The binder covers a surface of short strands, loops and helix edges on an Appr-1-p processing protein from Pseudomonadota, where a glycine-rich stretch and nonpolar side chains lie among charged ones. It is a 66-residue minibinder, and each variant is made from the running best. Every structure and outcome here is computed rather than measured.

Target sequence: MQLTIKEVSGDILLSQADLLAHGIAANDPFDSGLALALRERWPSLVKDYRHHTRSNAIEPGEIWVWAGINEGGGVRRIANLVTQDSIGQGPTAKPGKATLENVRHVLQNLARHVQQQGITSLALPRLATGVGGLTWDDVKPLIAQYLGGLDIPVVVYVTYQKGVAADEGLAN

Starting binder sequence: MRRLRARYRFGDGPVQVLFLYFDDPNGSTVYELVVLERDDDGDLRVIDIFRARSREAFERLVRRYE

Predicted structure:
Amino acid sequence: MQLTIKEVSGDILLSQADLLAHGIAANDPFDSGLALALRERWPSLVKDYRHHTRSNAIEPGEIWVWAGINEGGGVRRIANLVTQDSIGQGPTAKPGKATLENVRHVLQNLARHVQQQGITSLALPRLATGVGGLTWDDVKPLIAQYLGGLDIPVVVYVTYQKGVAADEGLAN
Amino acid sequence: MRRLRARYRFGDGPVQVLFLYFDDPNGSTVYELVVLERDDDGDLRVIDIFRARSREAFERLVRRYE
């Protein structure tokens, strides 16, 4: 069965999807935009990212999937898609620009993860179009190309609306 | 809507195991075995997750942590 990628507006932090994905830079400070919102909602995301990266450098094109215990006792999965290099080091590091090549690589890795780990639904924003500097018209076809063949619901948050639960069309 | 149906935790050492199950969007039960490790601050960090879609497969995973 082939599922259509659904576009929604709302707060991706409120998504009911099994896996959330977002773009980051290598050594991202998580201090602005969606990354900051994720840090504020799940502080252990950044703590665990720093722990992991102390001995495992993450390069542009790679992904790292974090899991943490959610309120209510379930698991929240967040795929960190490294679409950008980082400028500087430590707490003053700043995101560089994304490339379509790195977007393609992270999408390939994300699709592989979905299949290998039995992910049942996926949500992501307009990847790499904010700080990353890419245009949605260039990124959207890549999302369709690499994620459109998955046999799970894929939801793209095209407009961020804090506090608004989107109608994702996900079961129960 | 995904719902957590049960949560069990055991182990009193540096590694803890959490059993979860919930329904996925197509109505099948998903079983998760979550492996946690205590970090330097004493907080639990998820270090591994195993997912199974049948009780038999899940019981094989569980035996690894008996």

Would R2Q with I49Q tighten or loosen the grip on the target? Tighten it, the prediction says. In the binder's opening loop, R2 forms a salt bridge with target D18 but sits near the like charge of target R77; neutral Q2 hydrogen-bonds to target D18 and T120. On the fourth strand, Q49 hydrogen-bonds to target R77, which I49 only rests against. Binder P25 and M1 also gain contacts, while L4 and R53 lose theirs. Less repulsion and better polar pairing may both contribute, and both substitutions carry forward.

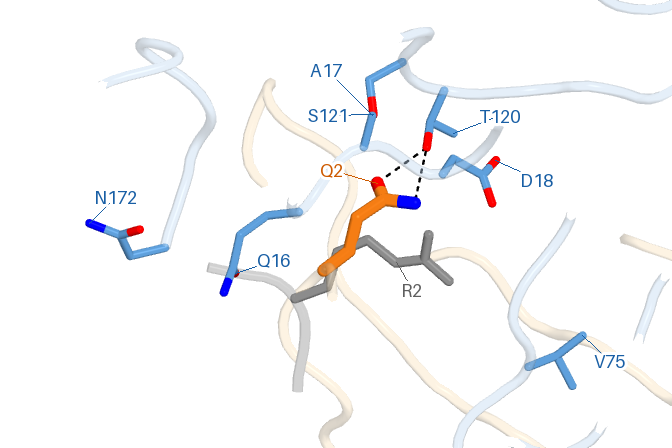
R2Q, with the old side chain gray, the new one orange, and target residues including Q16, D18 and T120 blue. The close-ups each come from a single predicted structure, whose polar contacts are dashed; the text follows the consensus of the predictions, so the two can differ.

Does D41L with D43M help or hurt? It hurts badly, leaving no reliable predicted complex. Binder D41, in a loop, and D43, on the fourth strand, both form salt bridges with target K47. Nonpolar replacements cannot pair with that charge, which probably explains the loss.

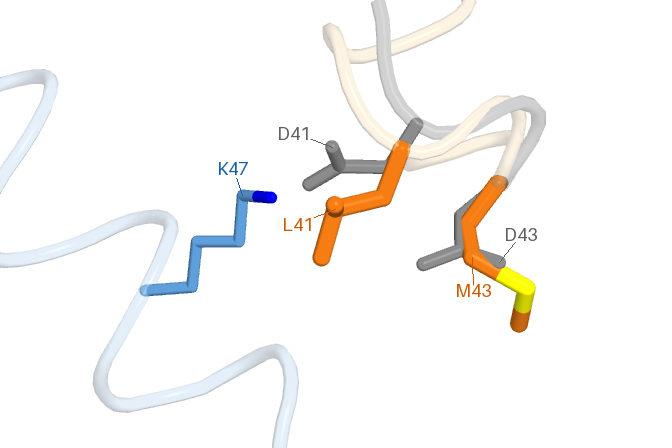
D41L and D43M beside target K47.

Is F19T an upgrade over the running best for binding? Yes, it's a predicted upgrade, and it is kept. Neither phenylalanine nor threonine at this second-strand position keeps contact with the target, so the contacts don't explain the gain. Threonine suits strands and may benefit the binder's own fold.

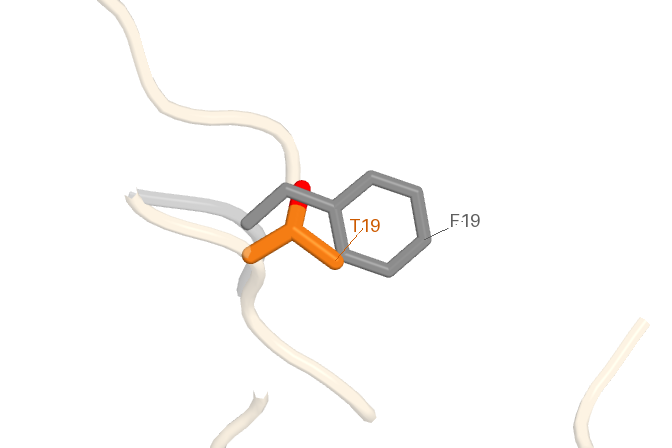
F19T, with no target residue near enough to draw.

Would R9P with V46M tighten or loosen the grip? Loosen it greatly, with no dependable docking predicted. Binder R9, on the first strand, only grazes target I69, while V46, on the fourth, sits against target A67. Proline may disrupt its strand, or methionine may be too long for the valine's place.

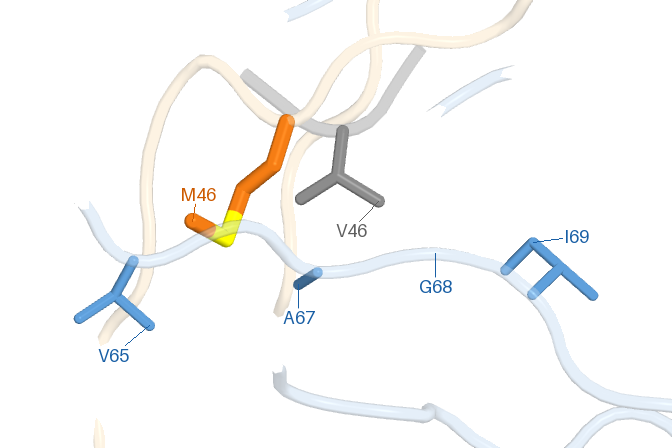
V46M near target A67, G68 and I69.

Does L4I help or hurt? Neither, as modelled, so the running best stands. This binder loop residue shifts from target G73 to neighboring G74, apparently trading one nonpolar contact for a comparable one.

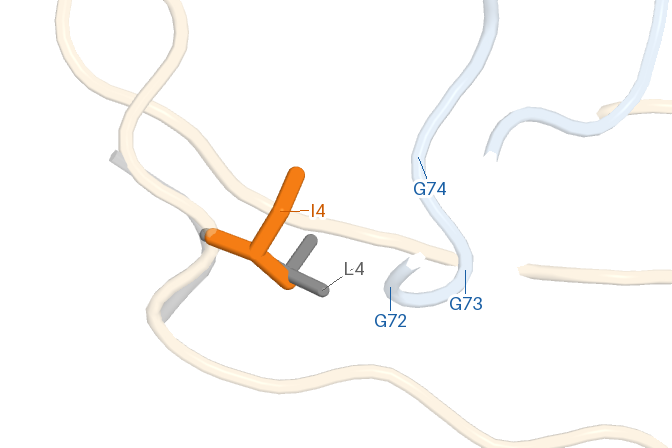
L4I beside target G72, G73 and G74.

Is A52F an upgrade for binding? No, it's a large predicted downgrade, and the binder's placement becomes uncertain. Binder A52, on the fourth strand, has no lasting target contact to lose. A bulky ring might instead disturb the binder's own packing.

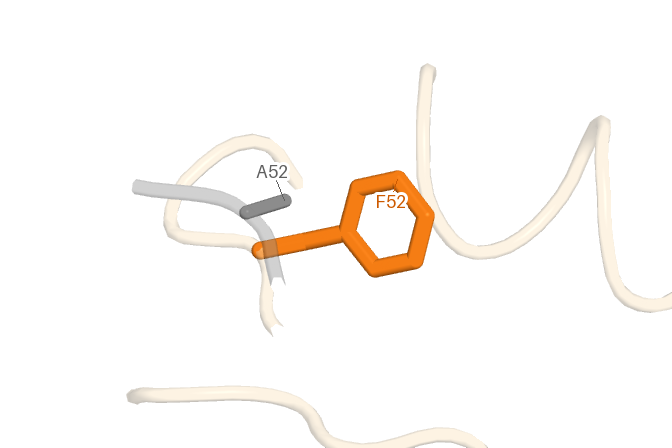
A52F, with no target residue within drawing range.

Would R7K with D24L tighten or loosen the grip? Loosen it sharply, with no convincing complex predicted. On the binder's first strand, R7 lies against target G73 and hydrogen-bonds to its backbone; on the second, D24 rests on target T120. Lysine may not reproduce that bond, and leucine may be a poor partner for the threonine's hydroxyl. Either could be responsible.

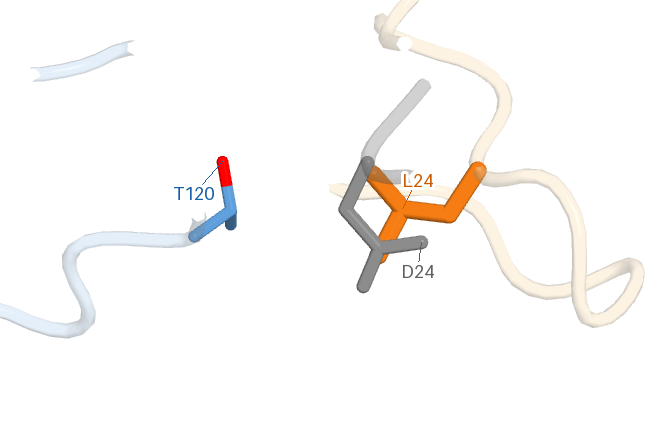
D24L next to target T120.

Does D40E help or hurt? Neither, by the prediction, and D40 stays. This binder loop position holds no regular target contact before or after, and its charge is unchanged.

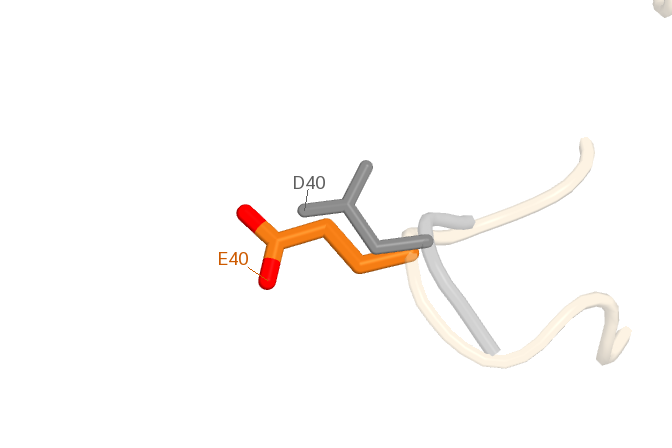
D40E, with no target residue close enough to show.

Is L4F an upgrade over the running best? No, it's a downgrade in predicted binding. The binder's loop contact moves from target G73 to G74. Isoleucine makes the same move at no cost, so the ring's size or shape is the likelier problem.

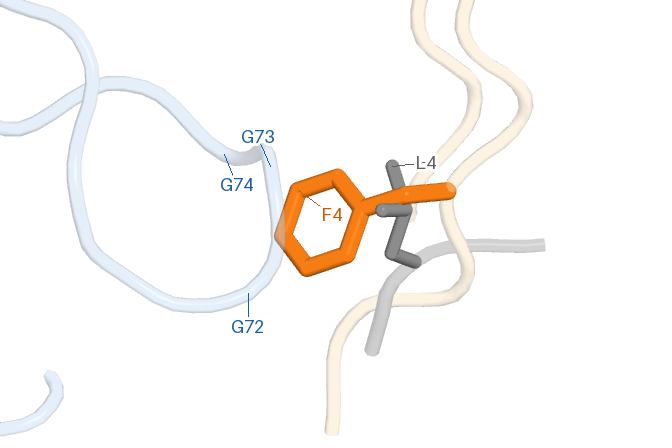
L4F alongside target G72, G73 and G74.

Would Y21E with N26F tighten or loosen the grip? Tighten it, as computed, and both are kept. Binder position 21, on the second strand, has no persistent target contact in either form. In the following loop, N26 has none either, but F26 settles against target P153. Aromatic rings pair well with proline, making this a plausible source of the gain, though Y21E may contribute.

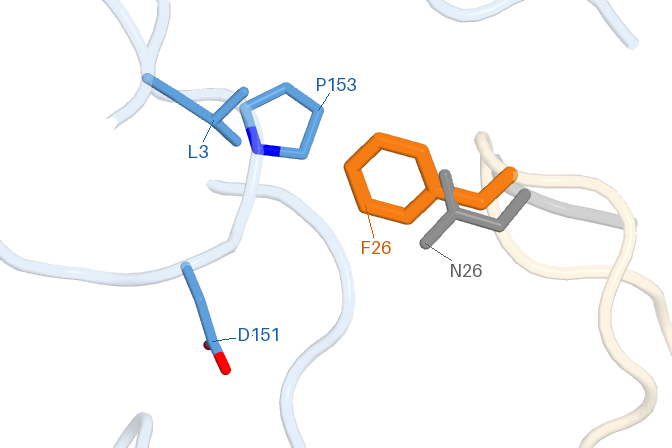
N26F with target L3, D151 and P153.

Does M1T with D24L help or hurt? It hurts greatly, and no trustworthy bound arrangement is predicted. At the binder's tip, M1 hydrogen-bonds to target Q16 through its backbone, something threonine could in principle do too. D24L again alters the contact with target T120. Its presence in both steep losses makes it the stronger suspect, although it is not tested alone.

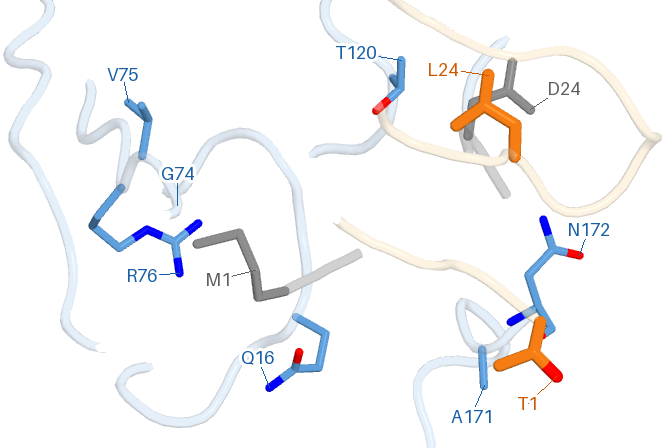
M1T and D24L laid onto the earlier design's pose, near target Q16, T120 and N172.

Is the combination of L4I, S28K and F50K an upgrade? No, it's a sideways move in the prediction and is not kept. Binder I4 only brushes target G74, where L4 rests on target G73, and strand positions 28 and 50 make no sustained contact either way. Binder M1 and V46 pick up target R76 and G68, respectively, while binder L20 loses target V75, so the changes may cancel.

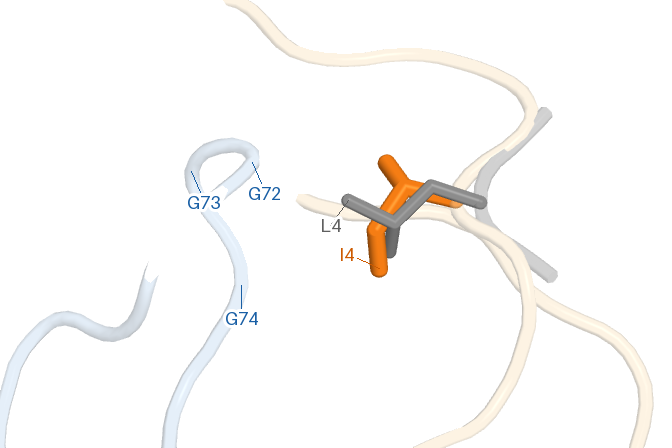
L4I near target G72, G73 and G74.

Would R5K, Y8H and R9Q together tighten or loosen the grip? Tighten it, according to the prediction, and all carry forward. None of the new first-strand residues holds a target contact, and R9's faint touch on target I69 disappears. Binder V46, however, now reaches target G68. The sheet may seat better, but the previous variant gains that contact without benefit, so it is not a full explanation.

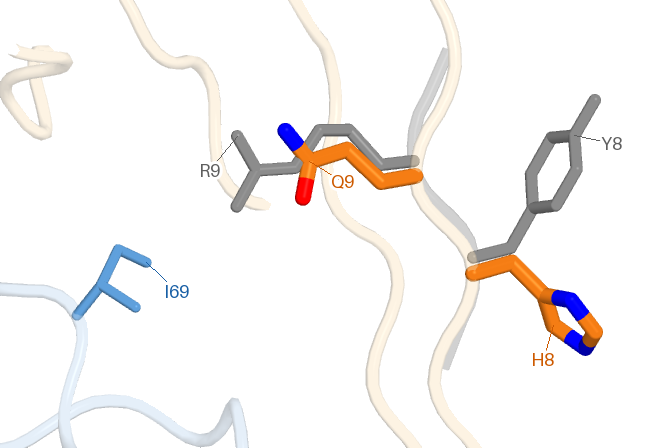
R9Q and Y8H with target I69.

Does combining V30N, V46D and R51W help or hurt? It hurts severely, with no settled docking predicted. Binder V30, on the third strand, only skims target T120, but the fourth-strand residues have more to lose. V46D puts a charge where valine fits against target A67 and G68. R51W removes the arginine that pairs with target D18 and hydrogen-bonds to the backbone of target G118. Either could outweigh any relief of repulsion between binder R51 and target R77.

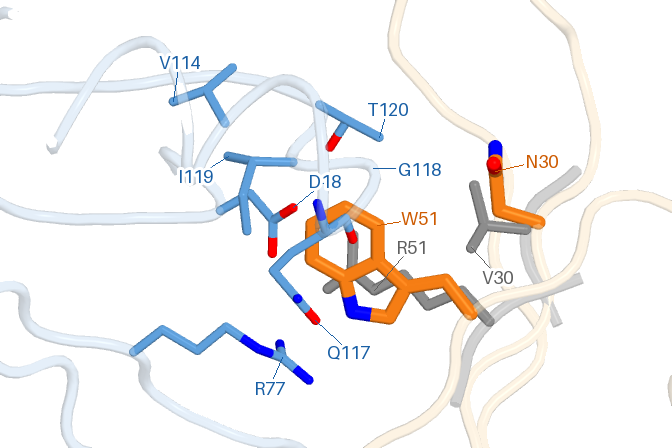
R51W and V30N laid onto the earlier design's pose, near target D18, R77, G118 and T120.

Is Q2R with T19F an upgrade for binding? No, restoring these starting residues is a predicted downgrade. Binder Q2 by now only grazes target Q16, and R2 makes a backbone hydrogen bond to it. Position 19 still has no stable contact, and binder V34 replaces L20 against target V75. The loss fits the earlier benefit of F19T alone, leaving the share of Q2R unclear.

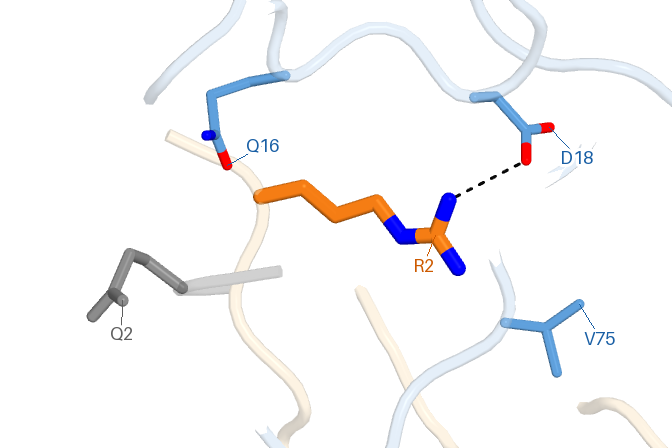
Q2R near target Q16, D18 and V75, with the old binder laid onto the new pose.

Would R7T, E32W and D39R together tighten or loosen the grip? Loosen it drastically, leaving the predicted placement unreliable. Threonine is probably too short to keep binder R7's bond to target G73. On the third strand, E32W removes the salt bridge to target R77, and D39R replaces an acidic partner of target K47 with a like charge. Any of these could account for the loss.

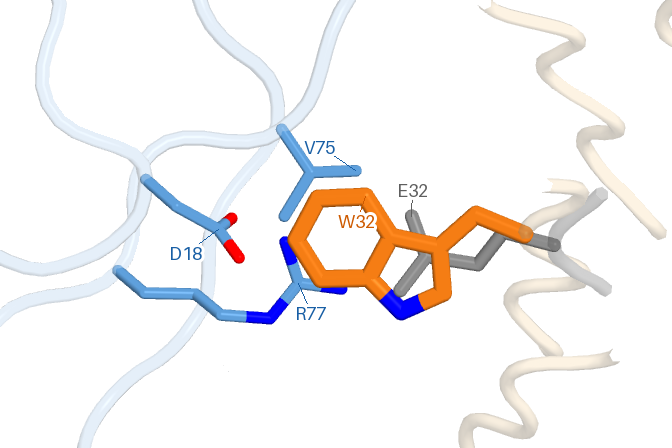
E32W laid onto the earlier design's pose, beside target D18, V75 and R77.

Does R3N with D24N help or hurt? It hurts predicted binding. Binder loop position 3 has no consistent contact either way, N24 rests on target T120 as D24 does, and binder M1 regains its backbone bond to target Q16. These contacts don't explain the decline. A preference for negative charge at position 24 would fit this and both D24L variants, but each carries another substitution.

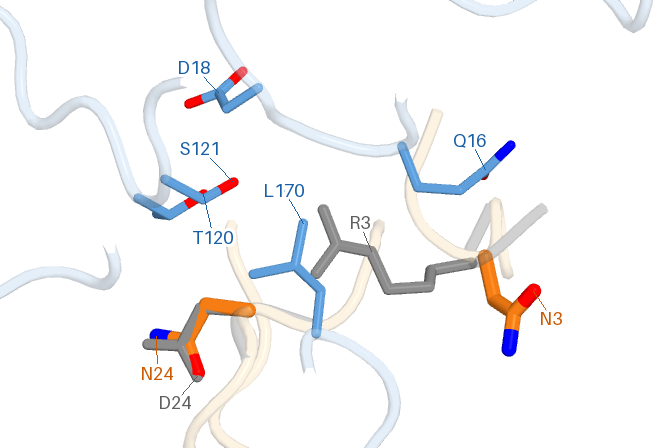
D24N and R3N with target residues including Q16, D18 and T120.

The overall best design carries R2Q, R5K, Y8H, R9Q, F19T, Y21E, N26F and I49Q. It is predicted to bind far better than the starting design, and its interface is modelled with confidence.

Final binder sequence: MQRLKARHQFGDGPVQVLTLEFDDPFGSTVYELVVLERDDDGDLRVIDQFRARSREAFERLVRRYE

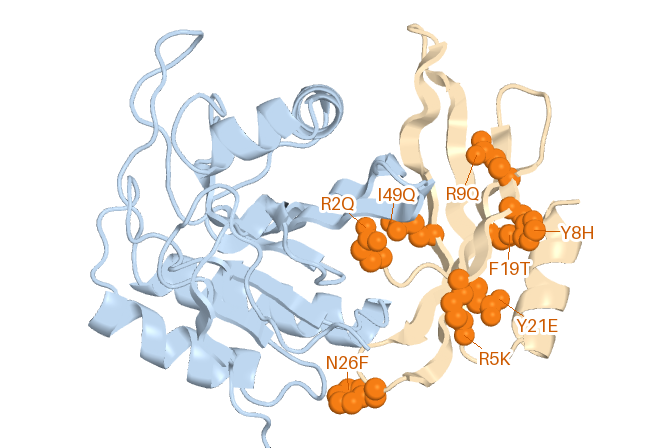
The whole final complex, with the target pale blue, the binder pale orange, and side chains that differ from the start as orange spheres.

The predictions favor a binder that complements this target's charges: acidic D39, D41 and D43 around target K47, acidic E32 and neutral, polar Q49 at target R77, and basic R51 at target D18. They also favor keeping binder R7 within reach of the backbone of target G73, and aspartate at position 24 beside target T120. Much of this evidence comes from grouped substitutions, so individual roles remain inferred.

For nonpolar contacts, the predictions favor modest aliphatic side chains: binder V46 on target A67 and G68, L36 on target I69, L20 on target V75, and leucine or isoleucine at position 4 by the target's glycines. Binder P25 and an aromatic F26 appear to suit target P153, and threonine is preferred to phenylalanine at position 19 despite having no lasting contact. They argue against removing or reversing the paired charges and against phenylalanine at binder position 4 or 52, and, less certainly, against proline in the first strand or a longer or charged side chain at position 46.